Side-chain chemistry at an antibody interface with HPr

The binder covers a surface formed by the N-terminal strand and C-terminal helix of the bacterial phosphocarrier protein HPr, where hydrophobic side chains lie among polar and acidic ones. It is an antibody Fv. Every structure and outcome here comes from computation, and no affinity has been measured.

Target: MYLEVVITNGHGLHARPAAELVERIARFDAGVQIEVGDKAASAASIMSLLALGASPGHTARITSDGPDAEEAMNAVVAVLTEDS

Starting binder: VH: EVQLVESGGGLVQPGGSLRLSCAASGFKSVLYSYNWVRQAPGKGLEWVGEIRQKSSSVTTHYAESVKGRFTISRDDSKNSLYLQMNSLKTEDTAVYYCARLLNLKIIGASRELYKMPWGQGTTVTVSS VL: DIVMTQTPLSLSVTPGQPASISCKSSQSLVNIYGNTLLNWVLQKPGQSPQRLIYEASNRDSGVPDRFSGSGSGTDFTLKISRVEAEDVGVYYCMQNLEYLTFGQGTKLEIK

Co-folded model of the target and the binder:
């Protein structure tokens, strides 16, 4: 499944939000990808997430597949839309 | 299977208070909003307010007709959301529904994610 | 606040004949993703509301294909190609772009 969301987290996927995302996703049986513009990253890799350059106001496309796909999707959206 | 069940309706005098409950699941999901919608006898549907989960907070919004008098809250330990109604008026007489609404377009999702469930409603009567 | 205006407010239809309900919004219902956030809701006598159409033209699961939605921007139409007795009730358009607001409702009756 996939959805698109506007990043409203004031830090985007800066170091702290990216680390939080990796930690939250690790407990789910799901493959998660995040796309911003022409770049894509696995949510399992903090280095790939940081390389996205994801900023507030950007649109992210989130793909989640697996038994825990919905729970993983909820976690990604929560991080990307966190009020800071 | 998602089911919403309202309770707590009854007869109350003007100026009184009443608390409605809606048993539901998924309150910690940022994908959905939970909404109170009411229907006065012989009238149409009227939105009352919403509650949304953010990552670390909860946001609420209200129709102007109830703002300042009604408060939506939740208790995750009981899988319930509440509508606290204060300073009730006769025009608040209605059947009150809770409904879950998906906030984002999700492609390739299951039917359960797309559903917009409504409860059966609970009746509030405000009269002398 | 987005105001939703329905016409007609009441409709009496011979079984098997088509029905059409119009809904106009006070502003565009298109979000930043290009999705049109217009819904059609039916409340049958003595029942809770149920959604029929989402995003202007998509039928919810289990909704017969005689129901179709169309329109864009601020002007929307619900059509029933052949009205059946089970279709009686009150039809509401509902926007979910900015909170929720409903049209006044259109009561469909069989004559």
């Amino acid at each position: 499944m996939y959805l698109e969301v506007v990043i409203t987290n004031g830090h985007g996927l800066h170091a702290r939000p990216a680390a939080e995302l990796v930690e939250r996703i690790a407990r789910f049986d799901a493959g998660v990808q995040i796309e911003v513009g022409d770049k894509a990253a696995s949510a399992a890799s903090i280095m790939s997430l940081l390389a996205l350059g994801a900023s507030p106001g950007h649109t992210a496309r989130i793909t989640s597949d697996g038994p825990d796909a919905e729970e993983a999707m909820n976690a990604v959206v929560a991080v990307l839309t966190e009020d800071s | 299977e998602v089911q919403l069940v309202e309770s707590g309706g009854g007869l109350v005098q003007p100026g009184g208070s009443l608390r409605l409950s809606c048993a539901a699941s998924g309150f910690k999901s940022v994908l959905y909003s939970y909404n109170w919608v009411r229907q006065a006898p012989g009238k149409g549907l009227e939105w009352v307010g919403e509650i949304r989960q953010k990552s670390s907070s909860v946001t609420t919004h209200y129709a102007e007709s109830v703002k300042g008098r009604f408060t939506i809250s939740r208790d995750d330990s009981k899988n319930s959301l509440y509508l606290q109604m204060n300073s009730l008026k006769t025009e608040d007489t209605a059947v009150y529904y809770c409904a879950r609404l998906l906030n984002l377009k999700i492609i390739g999702a299951s039917r359960e994610l797309y559903k917009m469930p409504w409860g059966q409603g609970t009746t509030v009567t405000v009269s002398s | 606040d987005i105001v939703m205006t329905q016409t007609p407010l009441s409709l009496s239809v011979t079984p098997g004949q088509p029905a059409s309900i119009s809904c106009k919004s006070s502003q565009s219902l298109v979000n930043i993703y290009g999705n049109t956030l217009l819904n059609w809701v039916l409340q049958k006598p003595g029942q809770s509301p149920q959604r029929l159409i989402y995003e202007a033209s998509n039928r919810d699961s289990g909704v017969p294909d005689r129901f179709s939605g169309s329109g864009s921007g601020t002007d929307f139409t619900l059509k029933i190609s052949r009205v059946e007795a089970e279709d009686v009730g009150v039809y509401y358009c509902m926007q979910n772009l900015e909170y929720l607001t409903f049209g006044q409702g259109t009561k469909l009756e069989i004559k």

Binder residues carry H: for the heavy chain or L: for the light, and unprefixed residues belong to the target. Numbering is sequential along each chain. At the start, H:V30 and H:L31 in CDR-H1 rest on the helix, and CDR-H2 reaches E82. CDR-H3 lies against the beginning of the strand, while L:I32 and L:Y33 meet V6. Each variant is made from the current lead and compared with it.

If the binder is given H:A109G, it will likely bind worse. This CDR-H3 alanine only grazes M1, yet with glycine the complex cannot be modelled reliably. Added backbone flexibility may unsettle the loop.

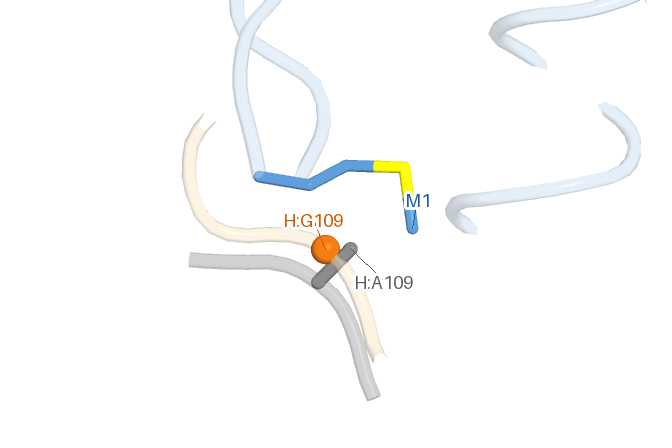
H:A109G beside M1, with the old side chain gray, the new one orange and target residues blue. These views use one predicted model apiece and draw its polar contacts as dashes; the description keeps to bonds found in a majority of the models.

Predicted affinity after H:L104Y is improved. The CDR-H3 leucine touches L3 and V77, and tyrosine keeps both while reaching V5. In this pose, the ring plausibly covers more of the hydrophobic surface between strand and helix. This variant becomes the current lead.

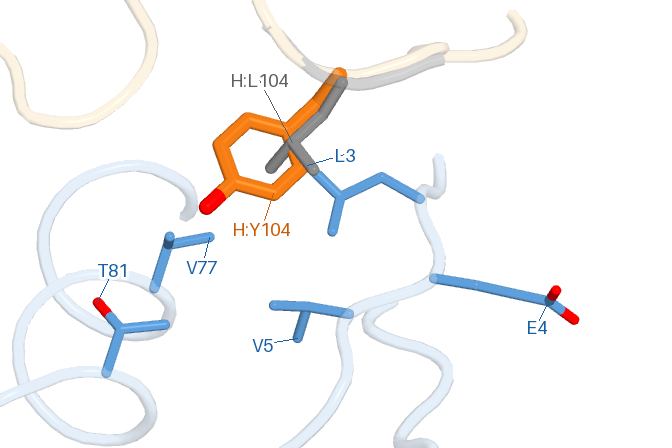
H:L104Y with L3, E4, V5, V77 and T81.

The H:V30I variant is expected to bind worse. Isoleucine keeps valine's backbone hydrogen bond to N74 and its contacts with V77 and A78. It also leans on N74, while H:L31 loses its packing there, so the extra carbon may crowd its neighbour.

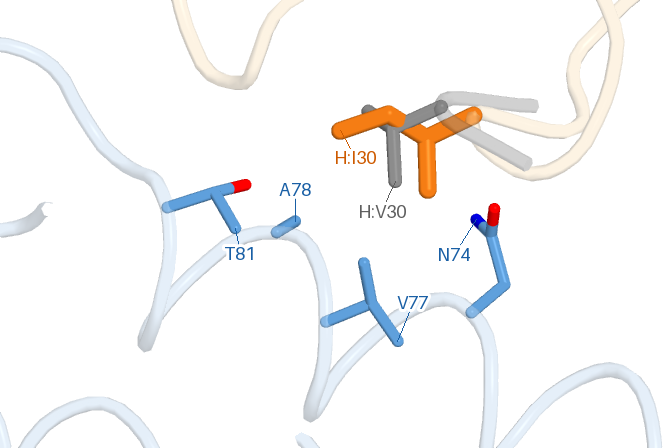
H:V30I with N74, V77, A78 and T81.

Applied to the current lead, H:V30Y is predicted to be strongly detrimental. Valine sits against N74, V77 and A78, whereas tyrosine yields no dependable pose. Together with isoleucine, this suggests little spare room against the helix.

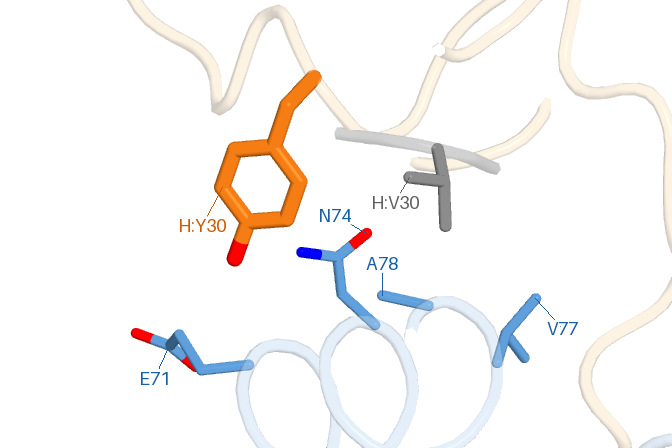
H:V30Y laid onto the earlier pose, with E71, N74, V77 and A78.

Given H:S55E, the binder is expected to bind better. In CDR-H2, glutamate retains serine's contacts with A78 and E82 and adds a salt bridge to R24. In this pose, that attraction seems to outweigh the like charge of nearby E20. The edit is carried forward.

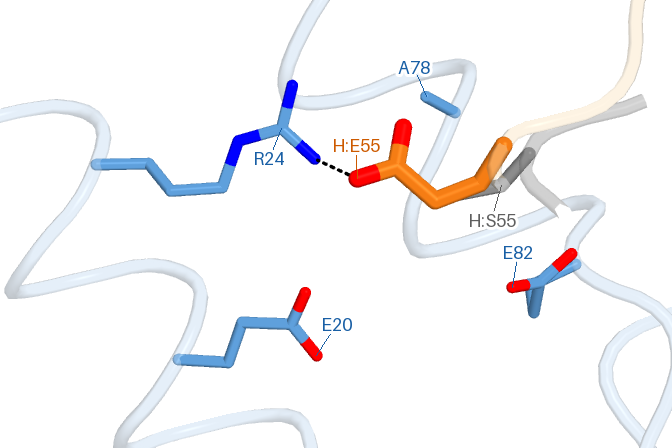
H:S55E with E20, R24, A78 and E82.

Computed affinity after H:S57N is about unchanged. Serine and asparagine alike only brush D83 from CDR-H2, so the exchange has little to act on. Serine stays.

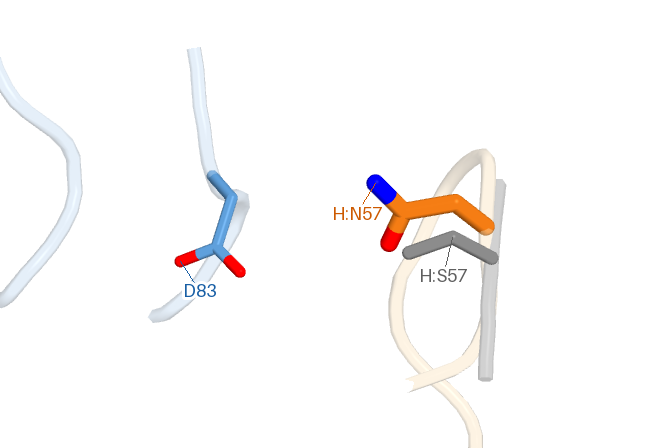
H:S57N beside D83.

The H:L31A variant is predicted to bind far worse. Leucine rests on V77, and with alanine the binder cannot be placed with confidence. A methyl group is probably too short to anchor CDR-H1 on this hydrophobic part of the helix.

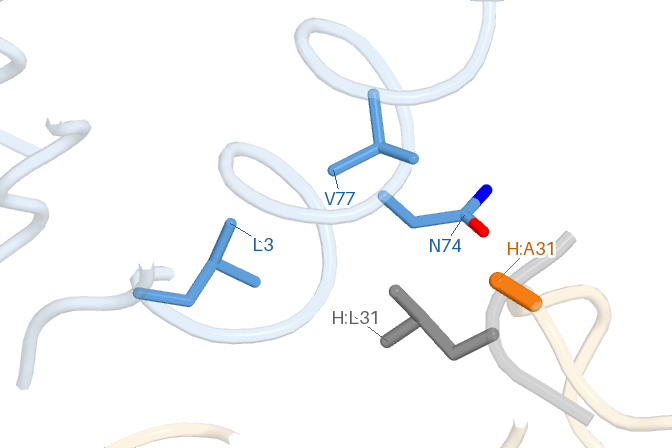
H:L31A laid onto the earlier pose, with L3, N74 and V77.

Applied to the current lead, H:G108K is predicted to be strongly beneficial. Glycine scarcely reaches M1, but lysine lies against Y2 and forms a backbone-to-backbone hydrogen bond with E4. The pose shifts, and H:I107 gains its own backbone bond to E4 and packing along E4, V5 and V6. Meanwhile H:E55 leaves A78, and H:Y104 leaves V5 and V77. No salt bridge appears for the lysine, so the gain plausibly comes from CDR-H3 pairing with the target strand, as in a beta sheet. This variant becomes the current lead.

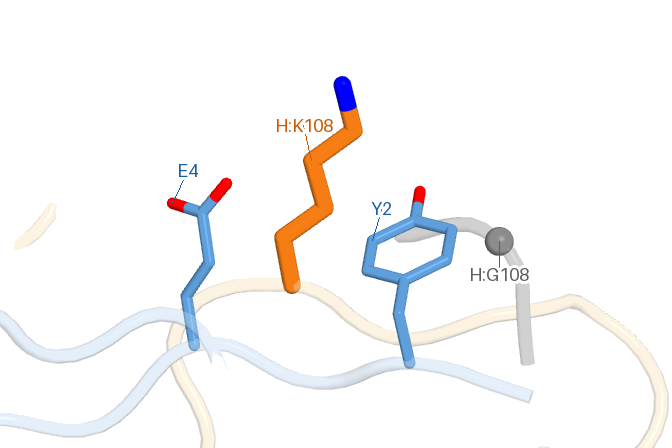
H:G108K with Y2 and E4, the old binder laid onto the new pose.

If the binder is given H:A109V, it is expected to bind far worse. Both residues touch L3. H:I107 and H:K108 gain packing on the strand, while H:L31 loses packing on N74, which hardly explains so large a drop. A branched side chain may fit this loop poorly.

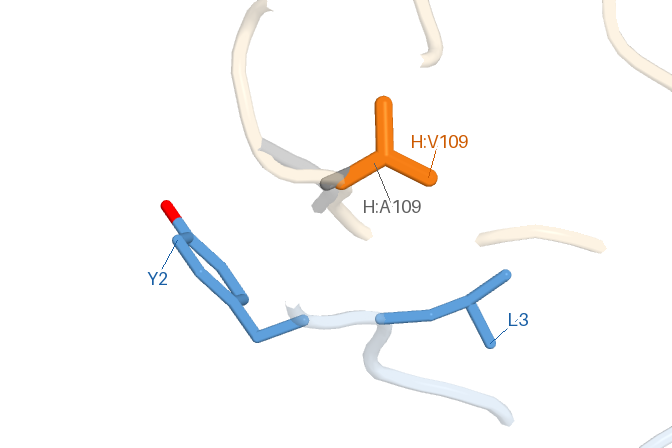
H:A109V with Y2 and L3.

Modelled affinity after H:F27K is essentially unchanged. The CDR-H1 phenylalanine has no lasting target contact, while lysine meets E71 and forms a salt bridge. The cost of taking charges out of water may cancel their attraction. The edit is not kept.

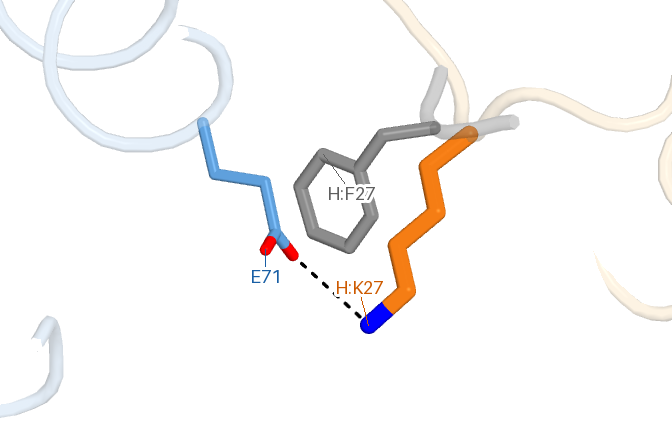
H:F27K beside E71.

The H:Y104L variant is predicted to bind better. In the shifted pose, neither tyrosine nor the restored leucine holds a steady target contact. Elsewhere H:V30 gains packing on N74, while H:K54 loses a salt bridge to D83 and H:K108 loses packing on Y2. The contacts do not clearly explain the gain, but the tyrosine's earlier role is gone, showing why an edit deserves retesting when a pose changes. Leucine is carried forward.

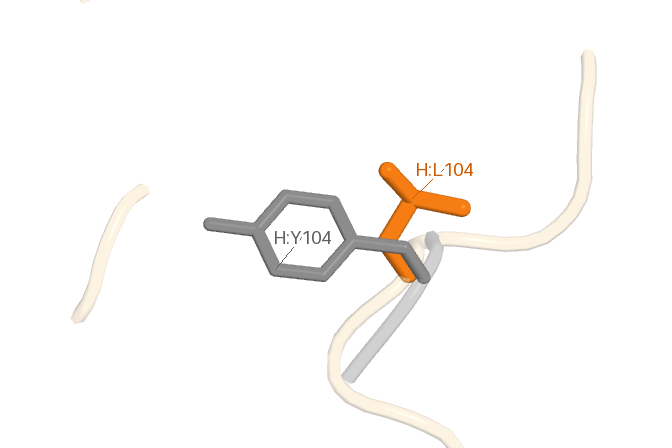
H:Y104L, with no target residue close enough to draw.

Applied to this lead, H:S110L is predicted to be very detrimental. The CDR-H3 serine nestles against M1 and Y2 and hydrogen bonds to the Y2 backbone through both its own backbone and its hydroxyl. Leucine merely skims Y2 and L3. The pose shifts and, despite new contacts elsewhere, H:K28 loses its packing on the helix. A small polar side chain appears to secure this end of the strand pairing.

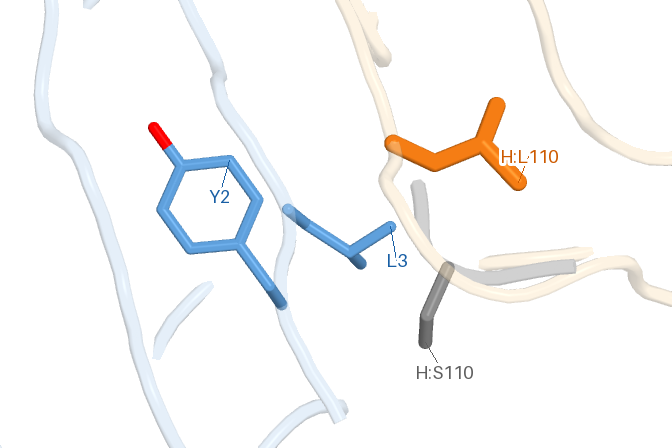
H:S110L with Y2 and L3, the old binder laid onto the new pose.

With H:Y32L, the binder is expected to bind far worse. Tyrosine hydrogen bonds to E70, whereas leucine has no hydroxyl and finds no stable contact. H:L31 gains L3, but H:K28 loses packing on E70, E71 and N74. The tyrosine may hold CDR-H1 in place along the helix.

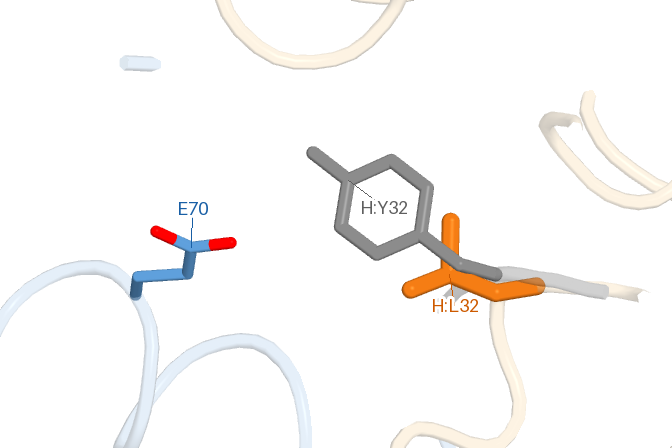
H:Y32L beside E70.

Predicted affinity after H:S56K stays about the same. Serine hardly meets D83, while lysine lies against it and forms a salt bridge. An ion pair so near the target's terminus may be too exposed to add much. Serine is retained.

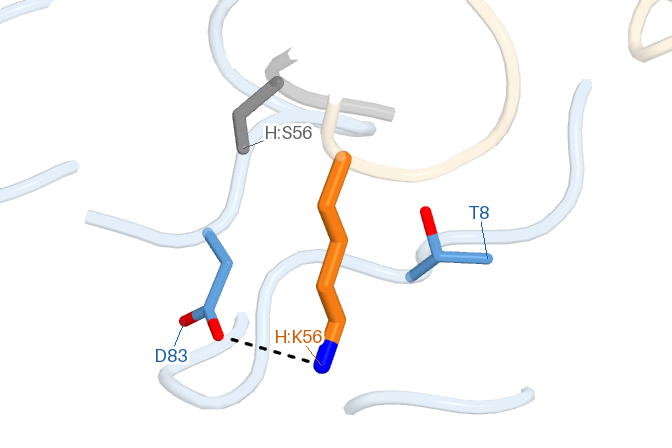
H:S56K with T8 and D83.

The H:E112W variant binds far worse, by prediction. Both side chains touch M1 from CDR-H3, but the pose shifts. Although other contacts form, H:K105 loses its hydrogen bond and packing with T81, and H:V30 loses packing on N74. Accommodating the bulky ring may displace the binder.

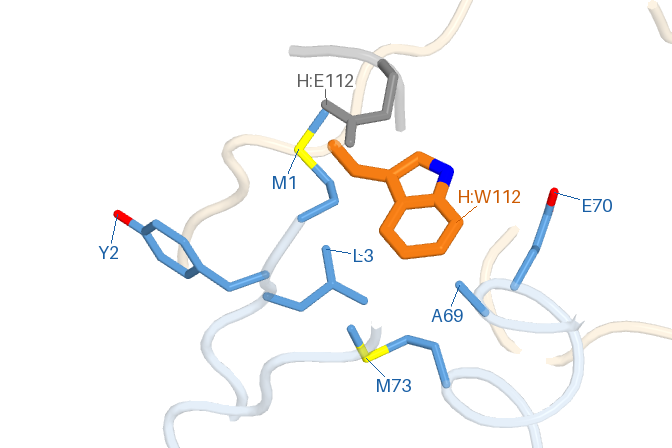
H:E112W with M1, Y2, L3, A69, E70 and M73.

Applied to the current lead, H:E55Q is predicted to be neutral. Glutamate now only grazes T81 and D83, and glutamine does likewise with E82 and D83, while H:S29 gains a backbone hydrogen bond to N74. With the R24 salt bridge already absent, the charge seems dispensable. Glutamate stays.

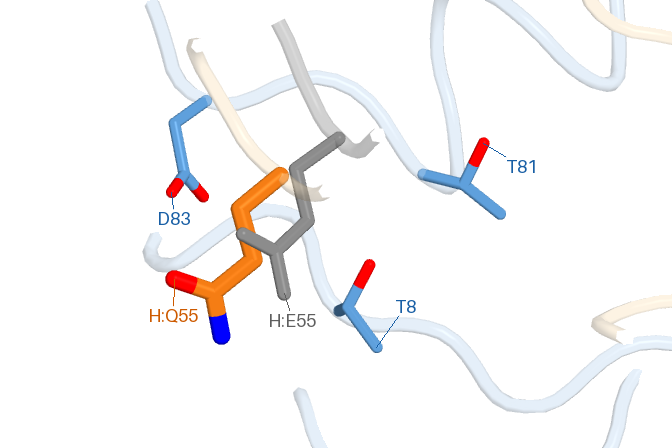
H:E55Q with T8, T81 and D83.

If the binder is given H:K28L, it is expected to bind about as well. Lysine lies across E70, E71 and N74, forming salt bridges with both glutamates, while leucine makes no persistent contact. H:V30, H:L31 and H:L113 also lose contacts with the helix. However, H:F27 moves onto the surface the lysine vacates, which may compensate. The edit is not kept.

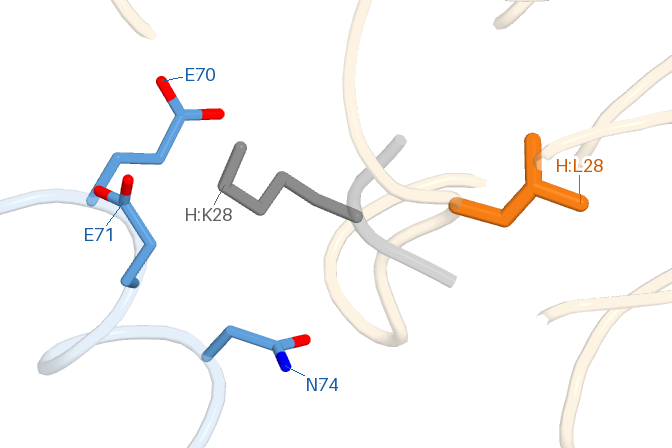
H:K28L with E70, E71 and N74.

The best design overall differs from the start by H:S55E and H:G108K, with H:L104 restored. Its interface is confidently modelled, and it is predicted to bind far better than the starting binder.

Final binder: VH: EVQLVESGGGLVQPGGSLRLSCAASGFKSVLYSYNWVRQAPGKGLEWVGEIRQKESSVTTHYAESVKGRFTISRDDSKNSLYLQMNSLKTEDTAVYYCARLLNLKIIKASRELYKMPWGQGTTVTVSS VL: DIVMTQTPLSLSVTPGQPASISCKSSQSLVNIYGNTLLNWVLQKPGQSPQRLIYEASNRDSGVPDRFSGSGSGTDFTLKISRVEAEDVGVYYCMQNLEYLTFGQGTKLEIK

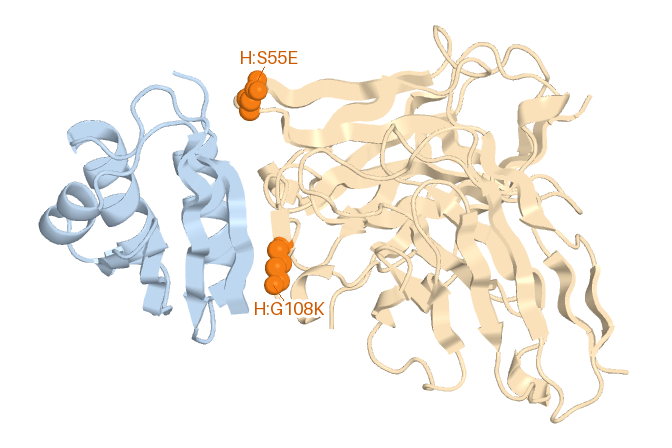
The final complex, with the target pale blue, the binder pale orange and the side chains changed by H:S55E and H:G108K as orange spheres.

The predictions favor a binder that pairs CDR-H3 with the target's first strand. H:I107 and H:K108 bond to the backbone of E4, and the small, hydroxyl-bearing H:S110 bonds to that of Y2. H:I106, H:A109 and H:L113 supply hydrophobic cover for L3, with H:A109 preferred over both glycine and valine. On the helix, the predictions favor compact H:V30, the longer hydrophobic H:L31 against V77, and H:Y32 hydrogen bonding to E70.

They argue against enlarging H:V30, shortening H:L31, replacing H:Y32 or H:S110 with leucine, or putting tryptophan in place of H:E112. Extra salt bridges to E71 or D83 bring no clear predicted gain, and the benefits of H:E55 and H:Y104 appear to depend on the pose. What they favor most is backbone pairing along the strand, supported by closely fitting side chains on the helix.